Researcher: The target is C-type lectin domain family 17, member A-like isoform X3, from Palaemonidae.

Target sequence: MGFLETSFFTSLVIGSLTVLADATCYLPFEDIGGRCLYVDPLESGSYYEMRLFCSRLGQGSQLAILDDADTLKAVIDYIKIQGLDHSHYWVGASDEEHENIWEWADGSSVRMGAPFWKYDCNSSGFPLRPQVDYDRNCAALDSNYHFLMADFPCLGDKGLVPFAPICQGVLRAGEGEGEEEKEWFL

Starting minibinder: MKVKVYVNGEPDEFFSETISTKEEIIEFFEDIFEAKFENPDWEEDSVSGSIYDKEIDKTLDFKFVVE

Structure prediction before any mutation:
């Protein structure tokens, strides 16, 4: 019994079918920039409310970690193409634990090059980085500045633009790996 | 990959798994700012030029260094 000519079938099945990304994310998440993300402009609230909203989606979900340029660009493109560009979007970065030390929701450090922080037009003479400010300890994609990241009050502000969440879930098992074992058990 | 970016002479960095050429970095910034990269000055390992940022009504001077 054994295995039949499994190596033969395995090679055929693995290489061609399982690379198709038809099941990369669990609903409601979509594959955006290689991450399973959920962008919901119908929700709004504080950083804390939106973090809780994300956690309630299950699958270990949390506010999105947009820690490289490709993912950031894909999210920005998605927002614009889908017509979702009337909200700021909370992401999972804050300096609440250590003032002026920005950390992602997974505890990793926020890199200053990606995602790109909003550039300031004041006389400081350099690209805007989050400023040391006891009142602005949470990060969102700024709908008024190319959806680059900016520091905001964690409770939000009283402006006309709502703060919506971007949540991040997990990839489905077997994506990009070999064995779909959908188990060819007929 | 790590790319050193200078915006108005101030250094910054960004990271990408897929961007590997000066042309790709230019396209990235053109797409984000929705504006053309003007007056490119090409070197072997870098390129400089400018983008008009309509959100703040200012021209930003860029230099991209690729290693």
């Amino acid at each position: 019994m054994g295995f039949l000519e499994t190596s033969f079938f395995t090679s055929l099945v693995i290489g061609s079918l399982t690379v198709l990304a038809d099941a990369t994310c669990y609903l409601p998440f979509e594959d955006i920039g290689g991450r399973c993300l959920y962008v919901d402009p119908l929700e709004s609230g504080s950083y804390y409310e939106m973090r809780l909203f994300c956690s309630r989606l299950g699958q270990g979900s949390q506010l999105a970690i947009l820690d490289d340029a490709d993912t950031l660009k894909a999210v920005i493109d998605y927002i614009k193409i889908q017509g979702l560009d009337h909200s700021h979007y909370w992401v999972g970065a804050s300096d609440e634990e250590h003032e002026n030390i920005w950390e992602w929701a997974d505890g990793s450090s926020v890199r200053m090059g990606a995602p790109f922080w909003k550039y300031d037009c004041n006389s400081s003479g350099f690209p805007l980085r989050p400023q040391v400010d006891y009142d602005r300890n949470c990060a969102a994609l700024d709908s008024n500045y190319h959806f680059l990241m900016a520091d905001f009050p964690c409770l939000g502000d009283k402006g006309l633009v709502p703060f919506a969440p971007i949540c991040q879930g997990v990839l489905r098992a077997g994506e990009g790996e070999g064995e779909e074992e959908k188990e060819w058990f007929l | 990959m790590k790319v050193k970016v200078y915006v108005n002479g101030e250094p910054d960095e960004f990271f990408s798994e897929t961007i590997s050429t000066k042309e790709e970095i230019i396209e990235f910034f053109e797409d984000i700012f929705e504006a053309k990269f003007e007056n490119p000055d090409w070197e072997e390992d870098s390129v400089s030029g400018s983008i008009y940022d309509k959100e703040i009504d200012k021209t930003l001077d860029f230099k991209f260094v690729v290693e």

All structures and binding outcomes here are predicted, and none is measured.

Is the binder's T18K variant a stronger binder?

Modeller: Yes, it is predicted to be stronger, and it becomes the incumbent. This loop position loses threonine's side-chain hydrogen bond to target D70 but keeps its backbone bond and close contact. Lysine's positive charge may suit that acidic neighbour, although no salt bridge appears.

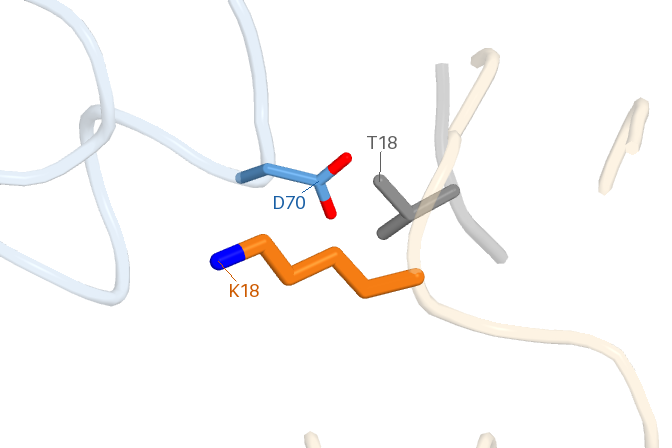
T18K beside target D70, with the old side chain gray, the new one orange and the target blue. Each close-up shows one of several predicted models, with close polar atoms joined by dashes; the discussion ignores those that don't recur across predictions.

Researcher: Does F14Y+F15V+F33Y reduce the binder's affinity for the target?

Modeller: Yes, it reduces predicted affinity. Binder loop residue 14 still meets target A69 and P115, and strand residue 15 stays marginal. Binder helix residue 33 keeps target H146 but loses target Y119. That lost aromatic contact may matter, though no mutation is isolated.

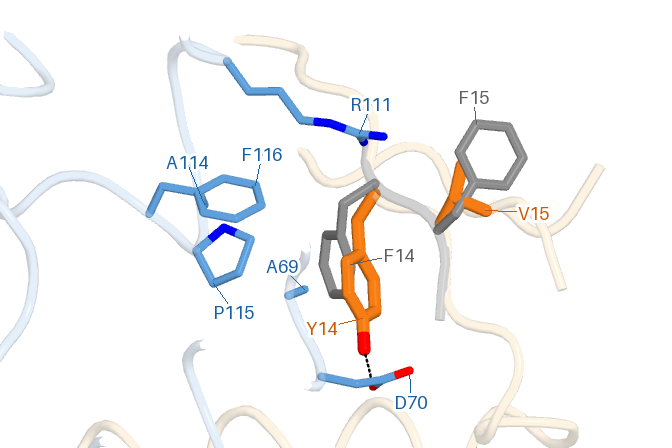
F14Y and F15V with target A69, R111 and P115.

Researcher: I'm deciding whether to order D12V+F14V+F33S. Does it bind better or worse than the incumbent?

Modeller: Far worse; predicted binding drops sharply. In the binder's loop, V12 cannot make aspartate's hydrogen bond to the target A114 backbone, and V14 loses target A69. The small S33 loses target Y119 and only grazes target H146. Removing two rings probably leaves the interface underfilled.

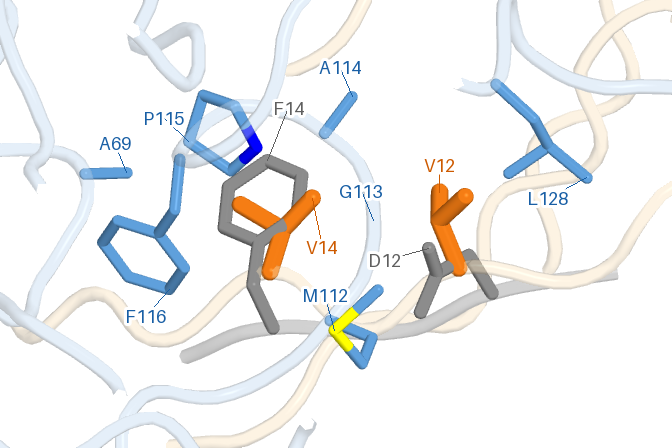
D12V and F14V with target A69, G113, A114 and P115.

Researcher: What is the expected affinity change for K18L+F33Y+E34M?

Modeller: A decrease is expected. Binder L18 loses the backbone bond to target D70, and the neutral loop residue M34 cannot keep the salt bridge to target K80. Binder Y33 gains target L148 but again loses target Y119. Any of these losses could contribute.

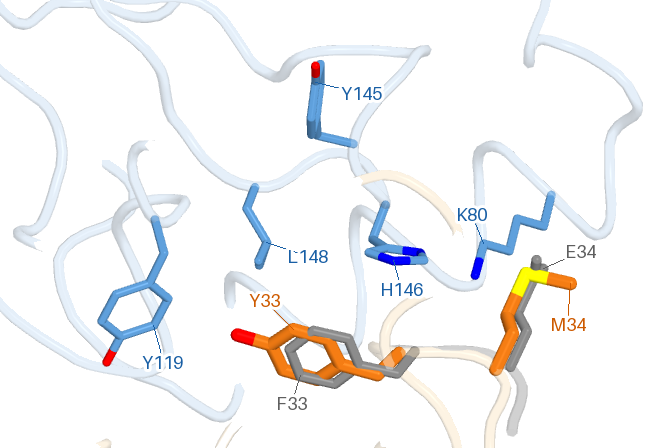
F33Y and E34M with target K80, Y119, H146 and L148.

Researcher: Is the F29Y variant a stronger binder?

Modeller: No, it is modelled as weaker. This helix residue's contact with target P115 fades, and binder D12 loses its bond to target A114, although binder F15 gains contacts with target A69 and R111. The added hydroxyl may fit poorly in this particular background.

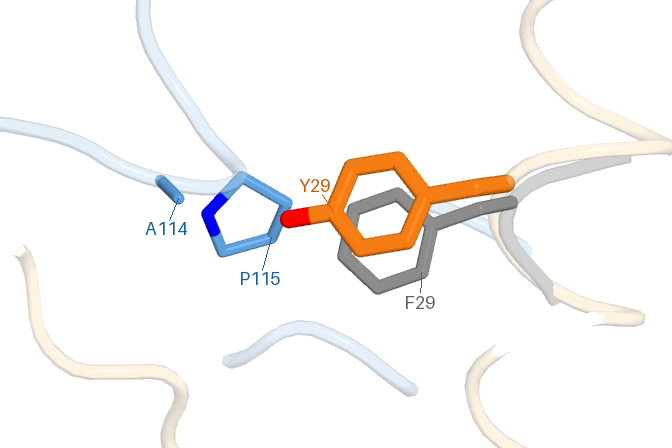
F29Y with target A114 and P115.

Researcher: Does E17T+I25L+E55K reduce affinity?

Modeller: No, it raises predicted affinity, and all three mutations enter the incumbent. Binder strand residue 17 now hydrogen-bonds to target D70 through its side chain instead of its backbone. Binder helix residue 25 still makes no lasting contact, and loop residue 55 stays against target Y145 and H146. Elsewhere, binder F15 replaces F14 against target A69 and P115, binder V5 reaches target A114, and binder S16 loses its bond to target D70. No single mutation can take the credit.

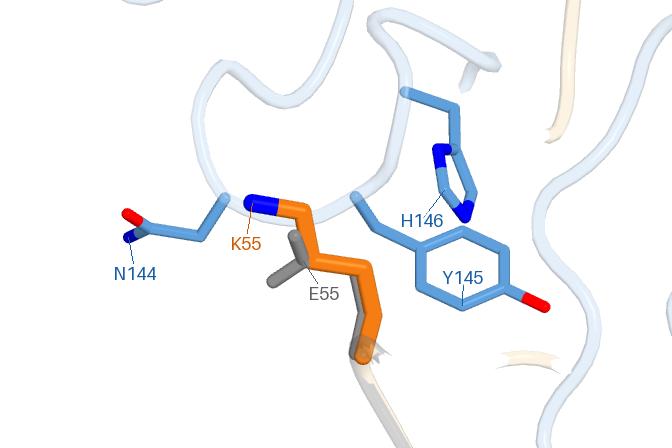
E55K with target N144, Y145 and H146.

Researcher: I'm considering ordering E10F+E13D+F15Y. Is it better or worse than the incumbent?

Modeller: Worse; computed binding drops. In the binder's loop, F10 gains target F126 and D13 makes a backbone bond to target R111. But binder Y15 largely surrenders target A69 and P115 to binder F14, while binder T17 loses its bond to target D70. Those shifts may outweigh the gains.

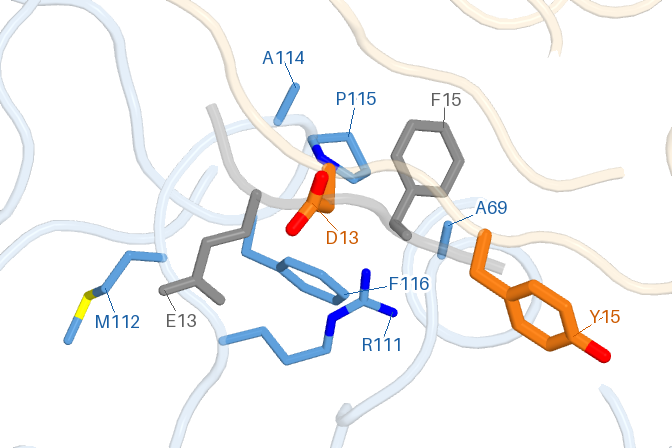
F15Y and E13D with target A69, R111 and P115.

Researcher: What affinity change is expected for F15Y+F28Y+F62E?

Modeller: A predicted decrease. Binder helix residue 28 keeps its contacts and adds a hydrogen bond to the target A69 backbone, but binder Y15 again gives way to F14. Binder strand residue 62 has no steady target contact before or after, so any effect of its new charge is probably indirect.

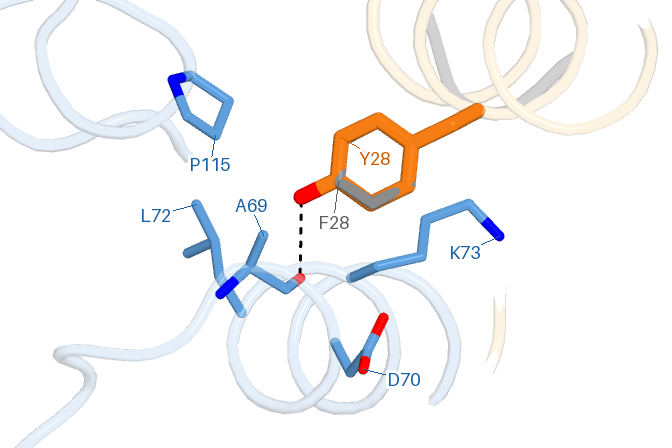
F28Y with target A69, K73 and P115.

Researcher: Is V5R+F15L+T17L a stronger binder?

Modeller: No, it is predicted to be much weaker. Binder strand residue 5 still touches target A114, but the smaller L15 keeps only target P115. Binder L17 has no hydroxyl to bond with target D70, and binder I32 loses target I76. Together these changes suggest a looser hold on the target's helix.

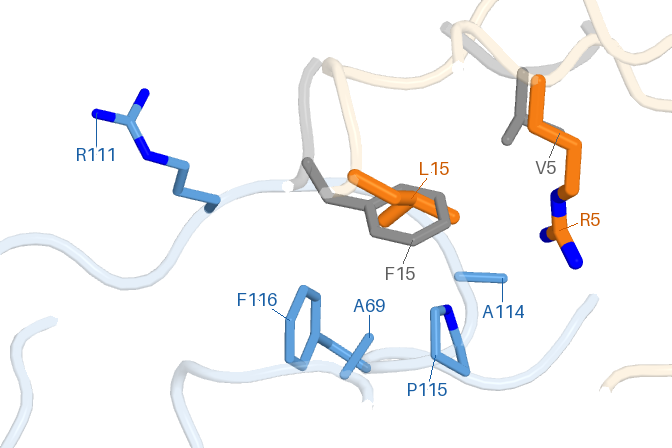
F15L and V5R with target A69, A114 and P115.

Researcher: Does F15R+I32V+F62V reduce affinity?

Modeller: Yes, it greatly reduces modelled affinity. Binder R15 loses the snug contact with target A69 and P115, a nonpolar patch unlikely to suit a charge. In the binder's helix, the shorter V32 loses target I76 and the backbone bond to target K80. Binder residue 62 remains outside the interface.

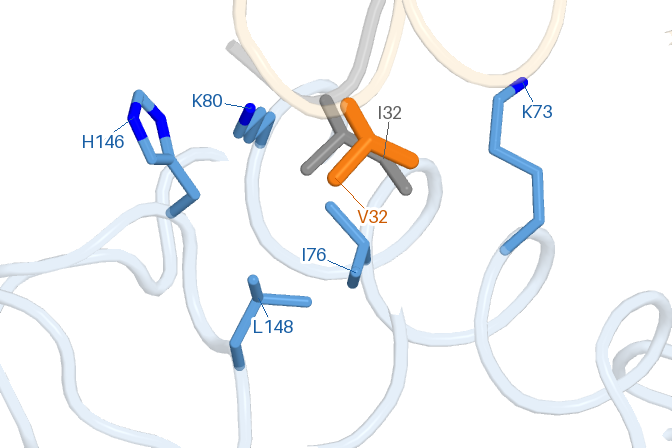
I32V with target K73, I76, K80, H146 and L148.

Researcher: Before I order F14W+F28D+L60M, does it bind better or worse than the incumbent?

Modeller: Worse; predicted binding drops. Binder W14 gains a backbone bond to target R111, and binder strand residue M60 reaches target Y119. Binder D28 forms a salt bridge with target K73 but loses target A69 and P115. The charge pair may not repay the loss of a broad ring.

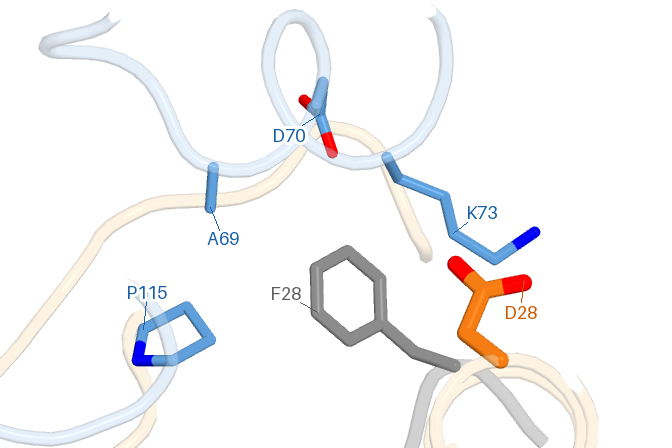
F28D with target A69, K73 and P115.

Researcher: What is the expected affinity change for P11M+F28R+L60F?

Modeller: A large decrease is expected. Binder loop residue 11 stays out of steady contact, and binder F60 gains target Y119. Binder R28 pairs with the oppositely charged target D70, but target A69 and P115 are lost again. Neither charge seems to replace the ring, though both trials include other mutations.

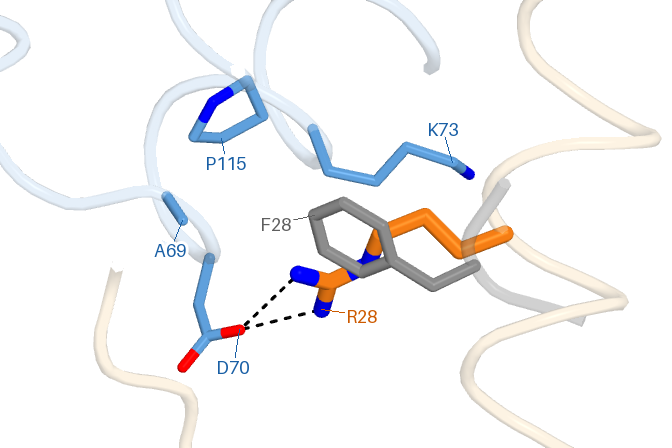
F28R with target A69, D70, K73 and P115.

Researcher: Is F29R a stronger binder?

Modeller: No, it is predicted to be far weaker. Binder F29 rests against target A114 and P115, where burying a charge would plausibly be costly. The variant cannot be placed reliably, so its new contacts are unknown.

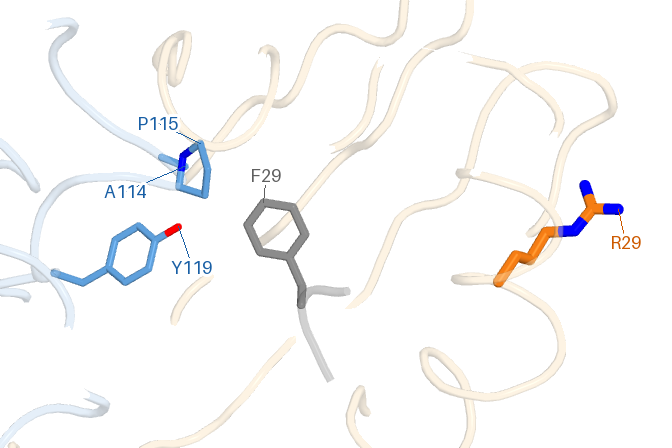
F29R laid onto the earlier design's pose, with target A114, P115 and Y119.

Researcher: Does F14M+I32K+F62M reduce affinity?

Modeller: Yes, predicted affinity falls steeply, and no dependable bound arrangement emerges. In the incumbent, F14 and F62 have little or no target contact, whereas I32 nestles against target K73, I76 and L148. Lysine may be unwelcome among those nonpolar and positive side chains, though the other mutations could also disturb the binder.

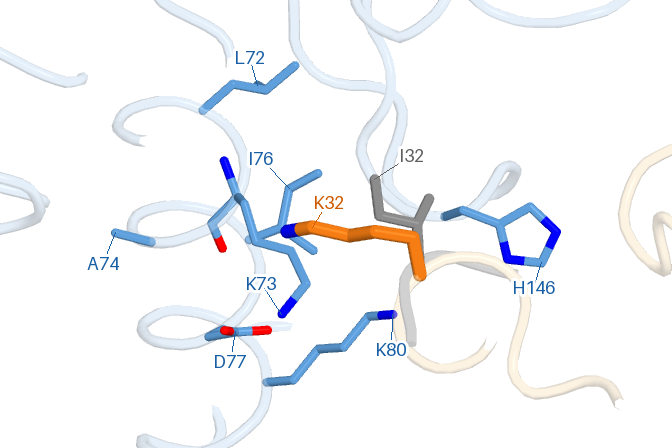
I32K laid onto the earlier design's pose, with target K73, I76, K80 and H146.

Researcher: I'm weighing an order for F14P+F15Y+F29Y. Is it better or worse than the incumbent?

Modeller: Better; predicted binding improves, and all three mutations are kept. Binder P14 gains a backbone bond to target R111. Binder Y15 covers target A69, A114 and P115, while binder Y29 gives up target A114 but keeps P115. Both tyrosines appear in earlier losing trials, so context seems to matter. Proline may shape the loop or remove a competing ring, letting Y15 settle, but no trial isolates that.

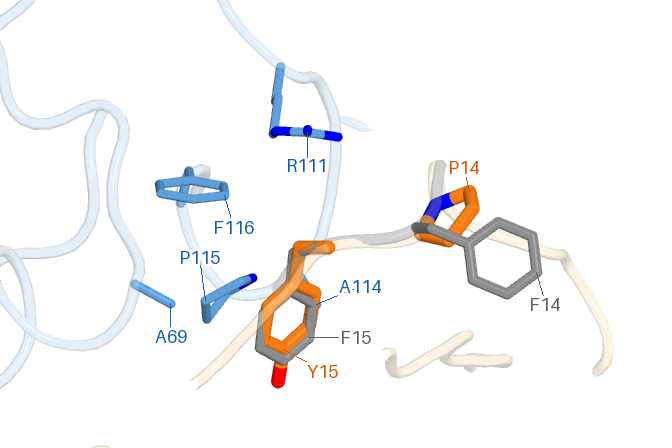
F15Y and F14P with target A69, R111, A114 and P115.

Researcher: Which design is best overall?

Modeller: The one carrying F14P+F15Y+T18K+E17T+I25L+F29Y+E55K. It is predicted to bind far better than the start, with a confidently modelled interface.

Its sequence: MKVKVYVNGEPDEPYSTKISTKEELIEFYEDIFEAKFENPDWEEDSVSGSIYDKKIDKTLDFKFVVE

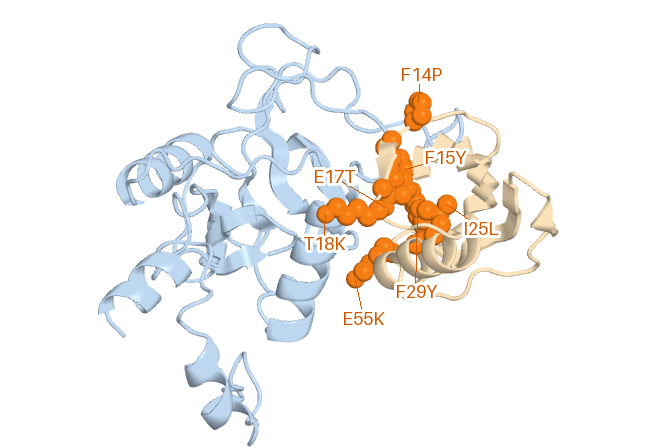
The final complex, with the target pale blue, the binder pale orange and side chains that differ from the start as orange spheres.

Researcher: What does this target want from a binder?

Modeller: The predictions favor aromatic rings at binder positions 15, 28 and 29, gathered around target A69, A114 and P115. They also favor isoleucine at binder 32, reaching target I76 and L148, and phenylalanine at binder 33, against target Y119 and H146.

Around that nonpolar centre, the favored design keeps polar links: binder D12 to the target A114 backbone, binder T17 and K18 to target D70, binder D31 to target K73, and binder E34 to target K80.

The predictions discourage shrinking or charging the central side chains, even for a new salt bridge, and favor tyrosines at binder 15 and 29 only in the combination with P14. Most of these preferences rest on grouped mutations, so each is tentative on its own.